The target is a hydrogenase nickel incorporation protein from Bacillota, or possibly one domain of it: MHDMILLSKISRTLSECCSSNKILKIGKVVIAVNSYSHVNENNLYDYLRNYNEDITDESTEVKIEIENLPNQMAIIKNIEGYQYEDEK

The starting binder was a nanobody (VHH): EVKLVESGGGLVQPGGSLRLSCAASGFISSIVMMGWYRQTPGKQRDLVADIFRSGETFYGDSVKGRFTISRDNTKNTVYLQMNSLKPEDTAVYYCAAVYMGLTFYLYWGQGTQVTVSS

Structure prediction before any mutation:
């Protein structure tokens, strides 16, 4: 559970990013974390499917890159997905 | 470009309090998170507190219940209220801001020293 703060922050950031950019579903997301993080592609995918089920599905691709970042910080490097128009 | 200016650091006795401020300027409309990170020599910067545009906050485990982050949107300023300070809180405290475009950019303040010692 060491990385629950980091996973929660990633989840919240993706929700805001998708809302602001009108993304209905994430097709692919690339997240940068530091080398001390215990966040990986599997546990991030599992977390997002449990807590962001509205913007992910079983085909959502999650990638992790390692960068020299502070502990407990994550940066979205790329996000791709379906968008919708305002008329819904 | 985002610029961050910190203030409020200093020397304080154990059990004391300090309040840090960080004012943001520049392209501030796309800042999605501001926060405080601290660093001791030879270590990575560690989370102290984050506040998201939504108002949601996150705290490092060692500061929960003692530190409070808050934001004044009219001044684009975040504050860190630090209570019940311990010698372990001694560090350089950096303001951070995350700017959201299609990719995210990380900006830092200059750092302000907090020293907790009797």
């Amino acid at each position: 559970m060491h990385d629950m703060i980091l996973l929660s922050k990633i989840s919240r950031t993706l929700s805001e990013c998708c809302s602001s950019n009108k993304i209905l579903k994430i097709g692919k997301v690339v997240i940068a974390v530091n080398s001390y993080s215990h966040v990986n592609e599997n546990n991030l995918y599992d977390y997002l499917r449990n807590y962001n089920e509205d913007i992910t599905d079983e085909s959502t691709e999650v990638k992790i890159e390692i960068e020299n970042l502070p502990n407990q910080m994550a940066i979205i490097k790329n996000i791709e997905g379906y968008q919708y128009e305002d008329e819904k | 470009e985002v610029k961050l200016v910190e203030s409020g650091g200093g020397l304080v006795q154990p059990g004391g309090s300090l309040r840090l401020s960080c004012a943001a300027s520049g392209f501030i409309s796309s800042i999605v998170m501001m926060g405080w990170y601290r660093q001791t020599p030879g270590k990575q910067r560690d989370l102290v507190a984050d506040i998201f545009r939504s108002g949601e906050t996150f705290y490092g485990d060692s500061v929960k219940g003692r530190f409070t982050i808050s934001r004044d949107n009219t001044k684009n300023t975040v504050y860190l209220q630090m209570n019940s300070l311990k010698p372990e809180d001694t560090a350089v405290y950096y303001c951070a801001a995350v700017y959201m475009g299609l990719t995210f950019y990380l900006y830092w303040g200059q750092g302000t020293q907090v020293t907790v010692s009797s």

Residues are numbered sequentially along each chain, not by an antibody scheme. Every structure and binding outcome here was computed, and none was measured.

The site on the target comprised a helical face from I5 to N21, a loop from N68 to A74, and a strand from I75 to I79. In the starting model, the binder's CDR1 and CDR2 lay against the helix, its framework met the loop, and its CDR3 reached both helix and strand.

## F104Q

Binder F104, in CDR3, rested against target T13, C17 and I76 and shared a backbone hydrogen bond with I76. In predicted binding, F104Q made the binder far superior to the start, and it was carried forward.

Glutamine kept the backbone pairing and added a side-chain hydrogen bond to the backbone of target I76. Nearby, binder L102 gained contacts with target N21 and I79, including a backbone hydrogen bond to I79. A polar side chain here probably helped seat CDR3 along the strand.

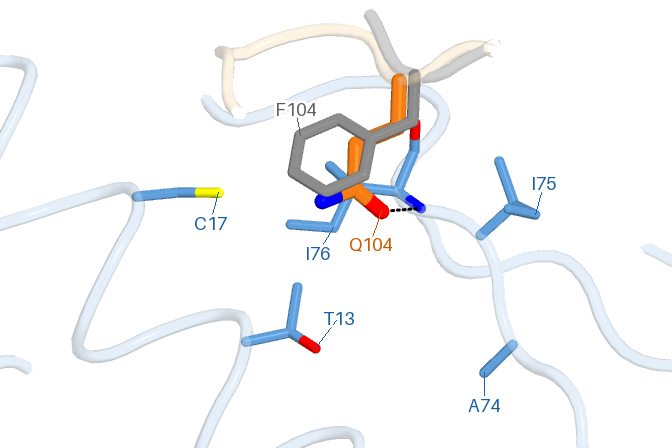
F104Q, with the old side chain in gray, the new one in orange, and target T13, C17, I75 and I76 in blue. The close-ups each come from a single predicted structure, whose polar contacts are dashed; only those that persist from model to model count as bonds in the text.

## G101S

Binder G101, in CDR3, only grazed target C17, N21 and I76. The computed outcome of G101S was a loss in binding, so glycine stayed.

Serine brushed only target N21. Binder V32 lost contact with target E16, and binder L102 lost its backbone bond to target I79, suggesting that the added side chain shifted the loops.

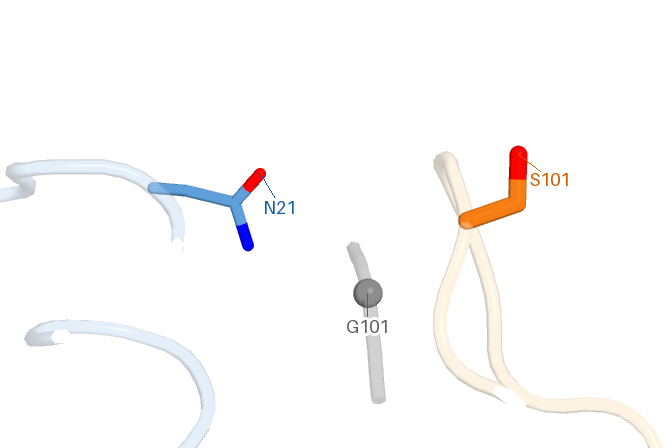
G101S beside target N21.

## F52K

Binder F52, in CDR2, lay across target K9, R12 and T13. Predicted binding after F52K was far worse than that of the best design so far.

The variant could not be placed reliably on the target. Lysine presumably removed a broad packing surface while bringing positive charge to two positive target residues.

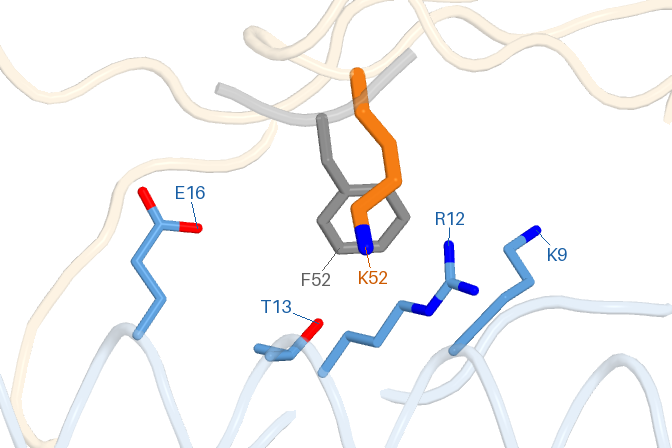
F52K with target K9, R12, T13 and E16.

## Q104L

Binder Q104 hydrogen-bonded to target I76 through both backbone and side chain. The Q104L variant was predicted to bind far less tightly than the best design so far.

No dependable pose emerged. Leucine is close to glutamine in size, but its side chain cannot form hydrogen bonds, which points to a need for polarity here.

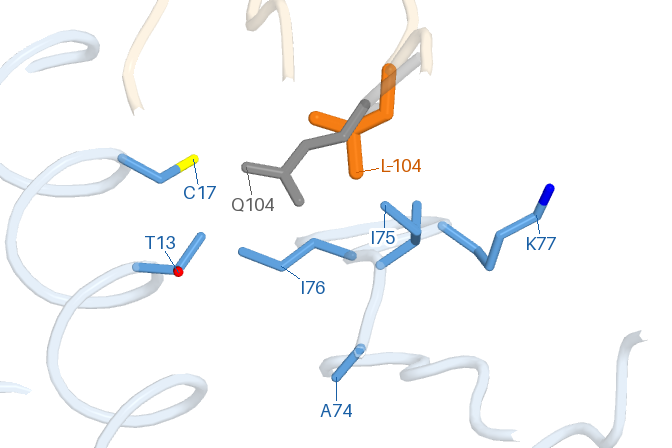
Q104L with target T13, C17 and A74 to K77.

## V32L

Binder V32, in CDR1, touched target E16. In the model, V32L appeared to improve binding, and it joined F104Q in the best design so far.

Leucine kept that contact and also reached target T13. The longer nonpolar side chain probably filled the space against the helix more fully.

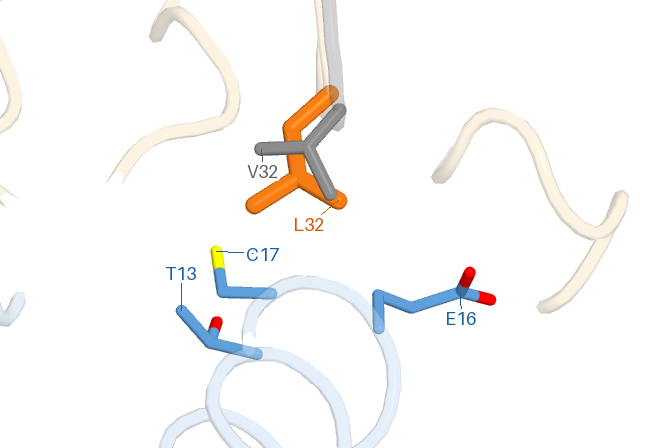
V32L with target T13, E16 and C17.

## F52E

Binder F52 now rested on target K9 and R12. Given F52E, the binder was expected to bind far worse, and phenylalanine stayed.

Glutamate formed a salt bridge with target R12, but the ring's packing vanished, and binder M100 lost contact with target C17 and S20. With both charges faring badly, this position likely depended on covering the hydrocarbon stems of the target's lysine and arginine.

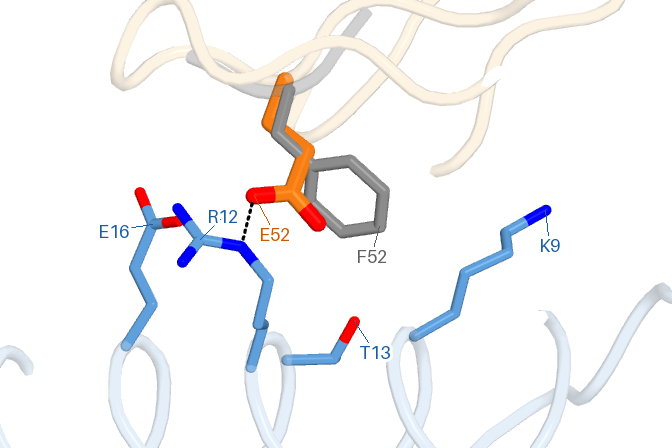
F52E with target K9, R12, T13 and E16.

## D50W

Binder D50, in CDR2, formed a salt bridge with target K9. D50W made the binder far inferior to the best design so far in predicted binding.

Its placement was too uncertain to assign contacts. Tryptophan removed the charge that paired with the lysine and may also have been too bulky.

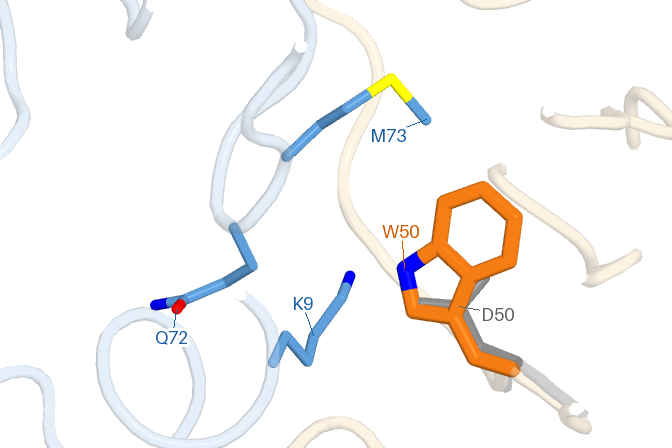
D50W laid onto the earlier design's pose, with target K9, Q72 and M73.

## L102R

Binder L102, in CDR3, touched target N21 and I79 and paired with the backbone of I79. The predicted outcome of L102R was essentially no change, and leucine was retained.

Arginine kept the backbone pairing, lay against target I23 and I79, and added a hydrogen bond to the I79 backbone. Binder M100 lost contact with target C17, so gains and losses may have cancelled.

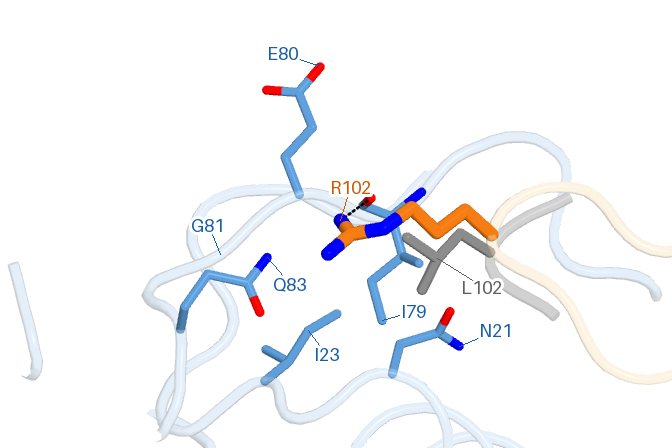
L102R with target N21, I23, I79 and E80.

## Q104E

Binder Q104 leaned on target I76 and hydrogen-bonded to its backbone. Modelled binding after Q104E was worse than that of the best design so far.

Glutamate made the same contacts, while binder T103 gained packing against target K77 and binder M100 lost target C17. These contacts do not readily explain the loss. One possibility is that a charged group costs more to remove from water than a neutral amide does.

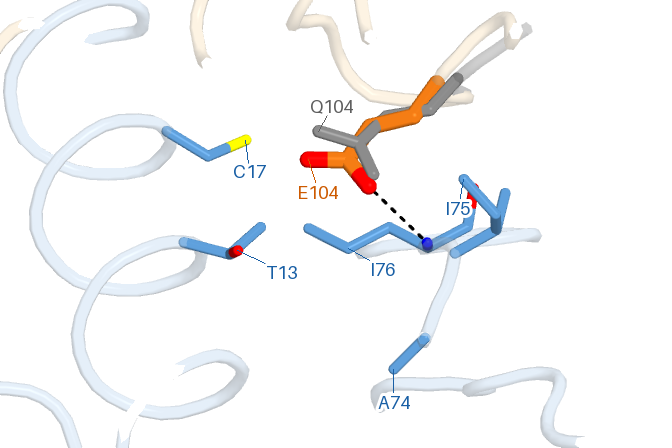
Q104E with target T13, C17 and A74 to I76.

## F58L

Binder F58, in CDR2, covered I5, S8 and K9 on the target helix. With F58L, the complex was predicted to be far less tight, and the substitution was dropped.

Leucine reached only target K9. Hydrophobic character alone was apparently insufficient without the ring's breadth.

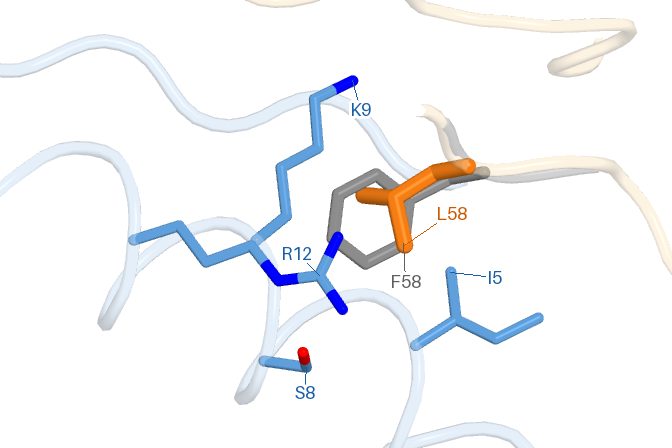
F58L with target I5, S8, K9 and R12.

## D50K

D50K reversed the charge of the binder aspartate that paired with target K9. It appeared to impair predicted binding severely and was not kept.

The model gave no trustworthy pose. Repulsion between the lysines is plausible, and both substitutions at this position removed the acidic partner in the salt bridge.

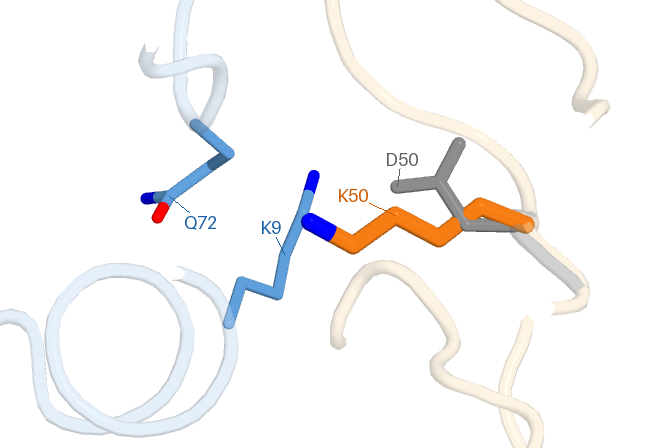
D50K laid onto the earlier design's pose, with target K9 and Q72.

## F58Q

F58Q put a polar side chain in place of the binder ring spanning target I5, S8 and K9. This variant was expected to bind far worse than the best design so far.

Glutamine hydrogen-bonded to target S8 but lost the packing. That bond probably could not repay the loss of buried nonpolar surface.

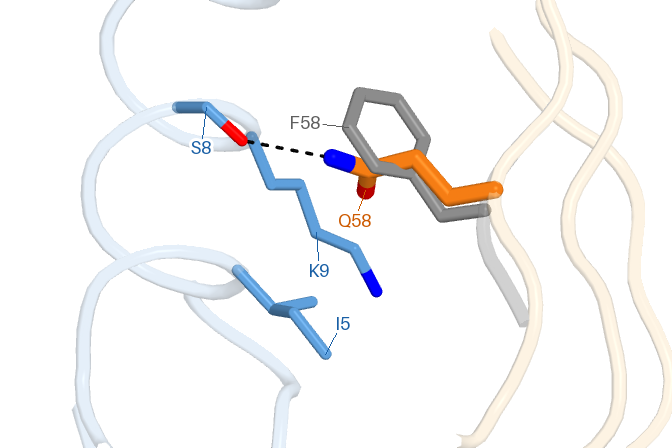
F58Q with target I5, S8 and K9.

## L102W

Binder L102 sat against target N21 and I79, with a backbone bond to the latter. In terms of computed binding, L102W made the binder inferior to the best design so far.

Tryptophan touched more of the target, namely N21, I23, I79 and E80, but the backbone bond disappeared. The rigid ring may have displaced the loop in a way that flexible arginine had not.

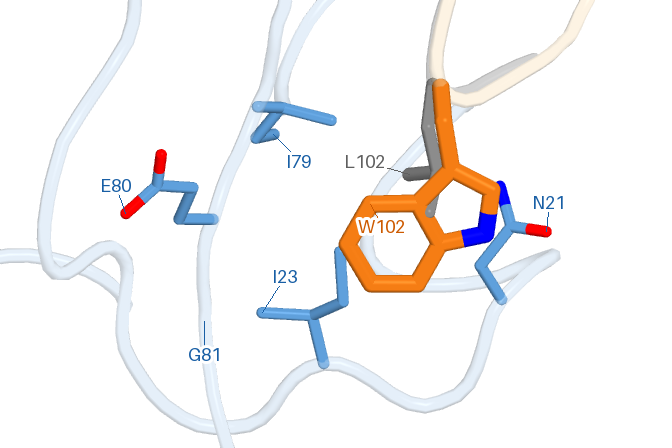
L102W with target N21, I23, I79 and E80.

## Q104Y

Binder Q104 held the target strand through its hydrogen bonds to I76. The predicted outcome of Q104Y was a large loss, so glutamine remained.

Tyrosine lay against target I75 and I76 without those bonds, and binder L102 and T103 lost their bonds to the backbone of target I79 and K77, respectively. New framework contacts with target N68 and M73 did not compensate. The ring likely loosened CDR3 from the strand.

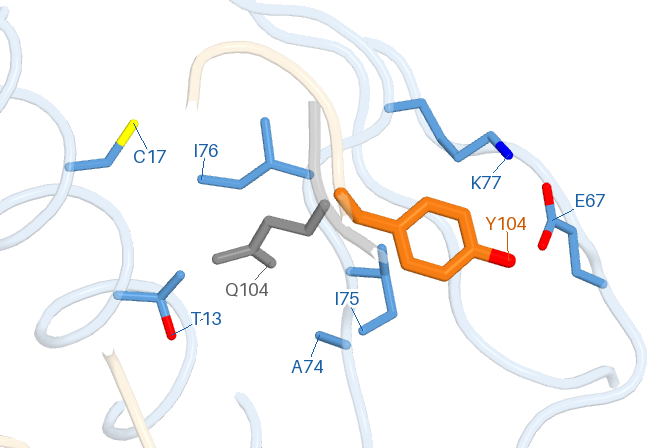
Q104Y with target T13, C17, E67 and A74 to K77.

## F58M

F58M replaced the binder ring over target I5, S8 and K9 with a flexible nonpolar chain. Predicted binding afterward was worse than that of the best design so far.

Methionine kept target S8 and K9 but missed I5. Its penalty was milder than that of leucine or glutamine, consistent with its preserving more of the packing.

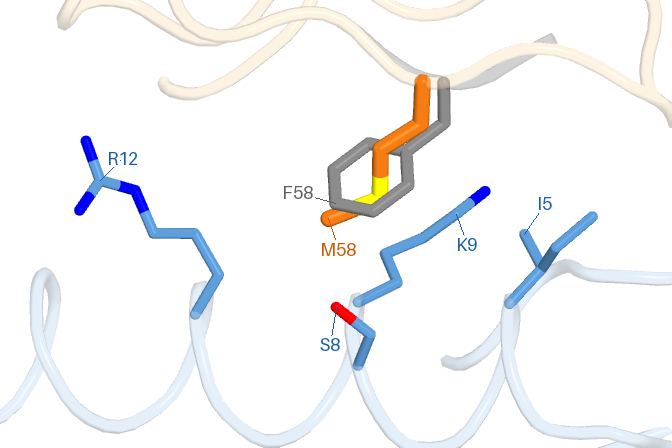
F58M with target I5, S8, K9 and R12.

## G101S alongside L32

G101S was now made in a binder carrying V32L, with G101 still only skimming target C17, N21 and I76. The variant was predicted to bind more tightly than the best design so far and was carried forward.

Serine made the same faint contacts. Binder M33 gained contact with target M73, and binder L106 with target P70. Meanwhile binder V98 and M100 lost target I75 and C17, respectively, and binder L102 again lost its backbone bond to target I79. The contacts offer no clear explanation. Only V32L distinguished the two backgrounds, so the effect of serine apparently depended on binder position 32.

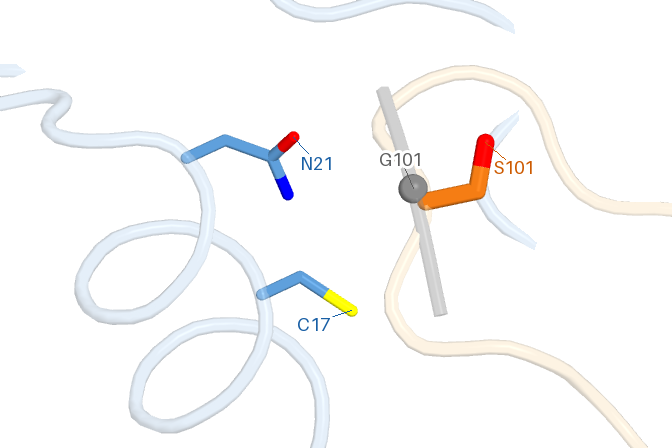
G101S with target C17 and N21.

## L32H

Binder L32 rested against target T13 and E16. In the model, L32H appeared to impair binding greatly, so leucine stayed.

Histidine touched and hydrogen-bonded to both residues, and binder V98 and M100 gained contacts. However, binder M33, F52 and L102 lost target M73, R12 and I23, respectively. A polar ring in place of valine or leucine may have unsettled the wider fit.

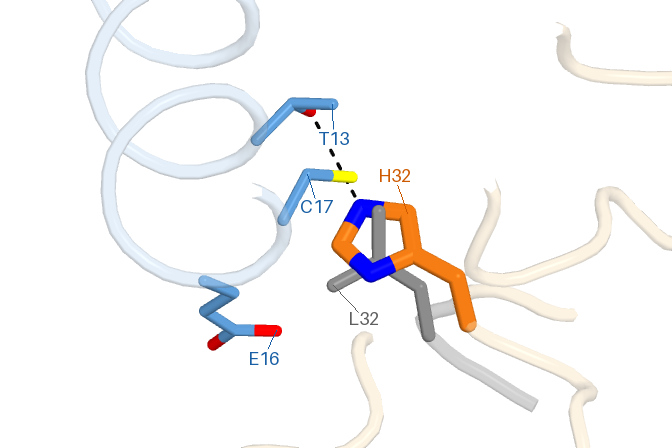
L32H with target T13, E16 and C17.

## What the predictions favor

The best design overall carried V32L+G101S+F104Q and was predicted to bind far better than the start, with a confidently modelled interface.

Its sequence was: EVKLVESGGGLVQPGGSLRLSCAASGFISSILMMGWYRQTPGKQRDLVADIFRSGETFYGDSVKGRFTISRDNTKNTVYLQMNSLKPEDTAVYYCAAVYMSLTQYLYWGQGTQVTVSS

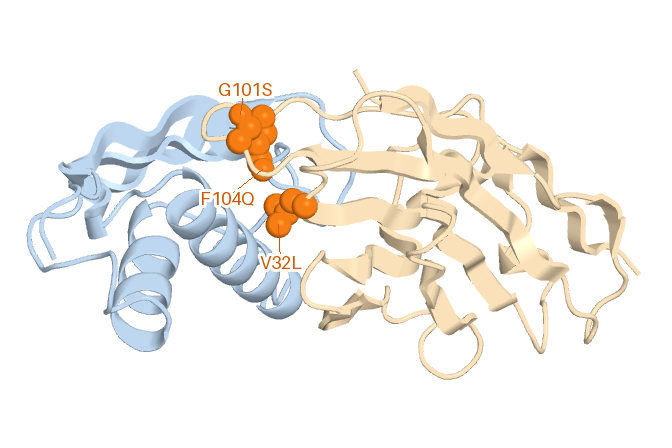
The final complex, with the target in pale blue, the binder in pale orange, and the side chains of V32L+G101S+F104Q as orange spheres.

Along the target helix, the predictions favor an acidic binder D50 opposite target K9, phenylalanines at binder positions 52 and 58 to cover the surface from target I5 to R12, and leucine at binder position 32 against target T13 and E16. The binder's framework, including Y37, R45, D46 and W108, met the target loop, although those positions were not varied.

Along the target strand, they favor a neutral glutamine at binder position 104 that can hydrogen-bond to the backbone of target I76. Binder position 102 accepted leucine or arginine, and serine at 101 was favored only alongside L32.

In the binder, the predictions argue against losing the acid at 50, placing either charge at 52, or trading the ring at 58 for a smaller or polar chain. They also disfavor histidine at 32, tryptophan at 102, and nonpolar, aromatic or acidic side chains at 104. On this target's helix, they favor preserving broad packing over exchanging it for a new hydrogen bond or salt bridge.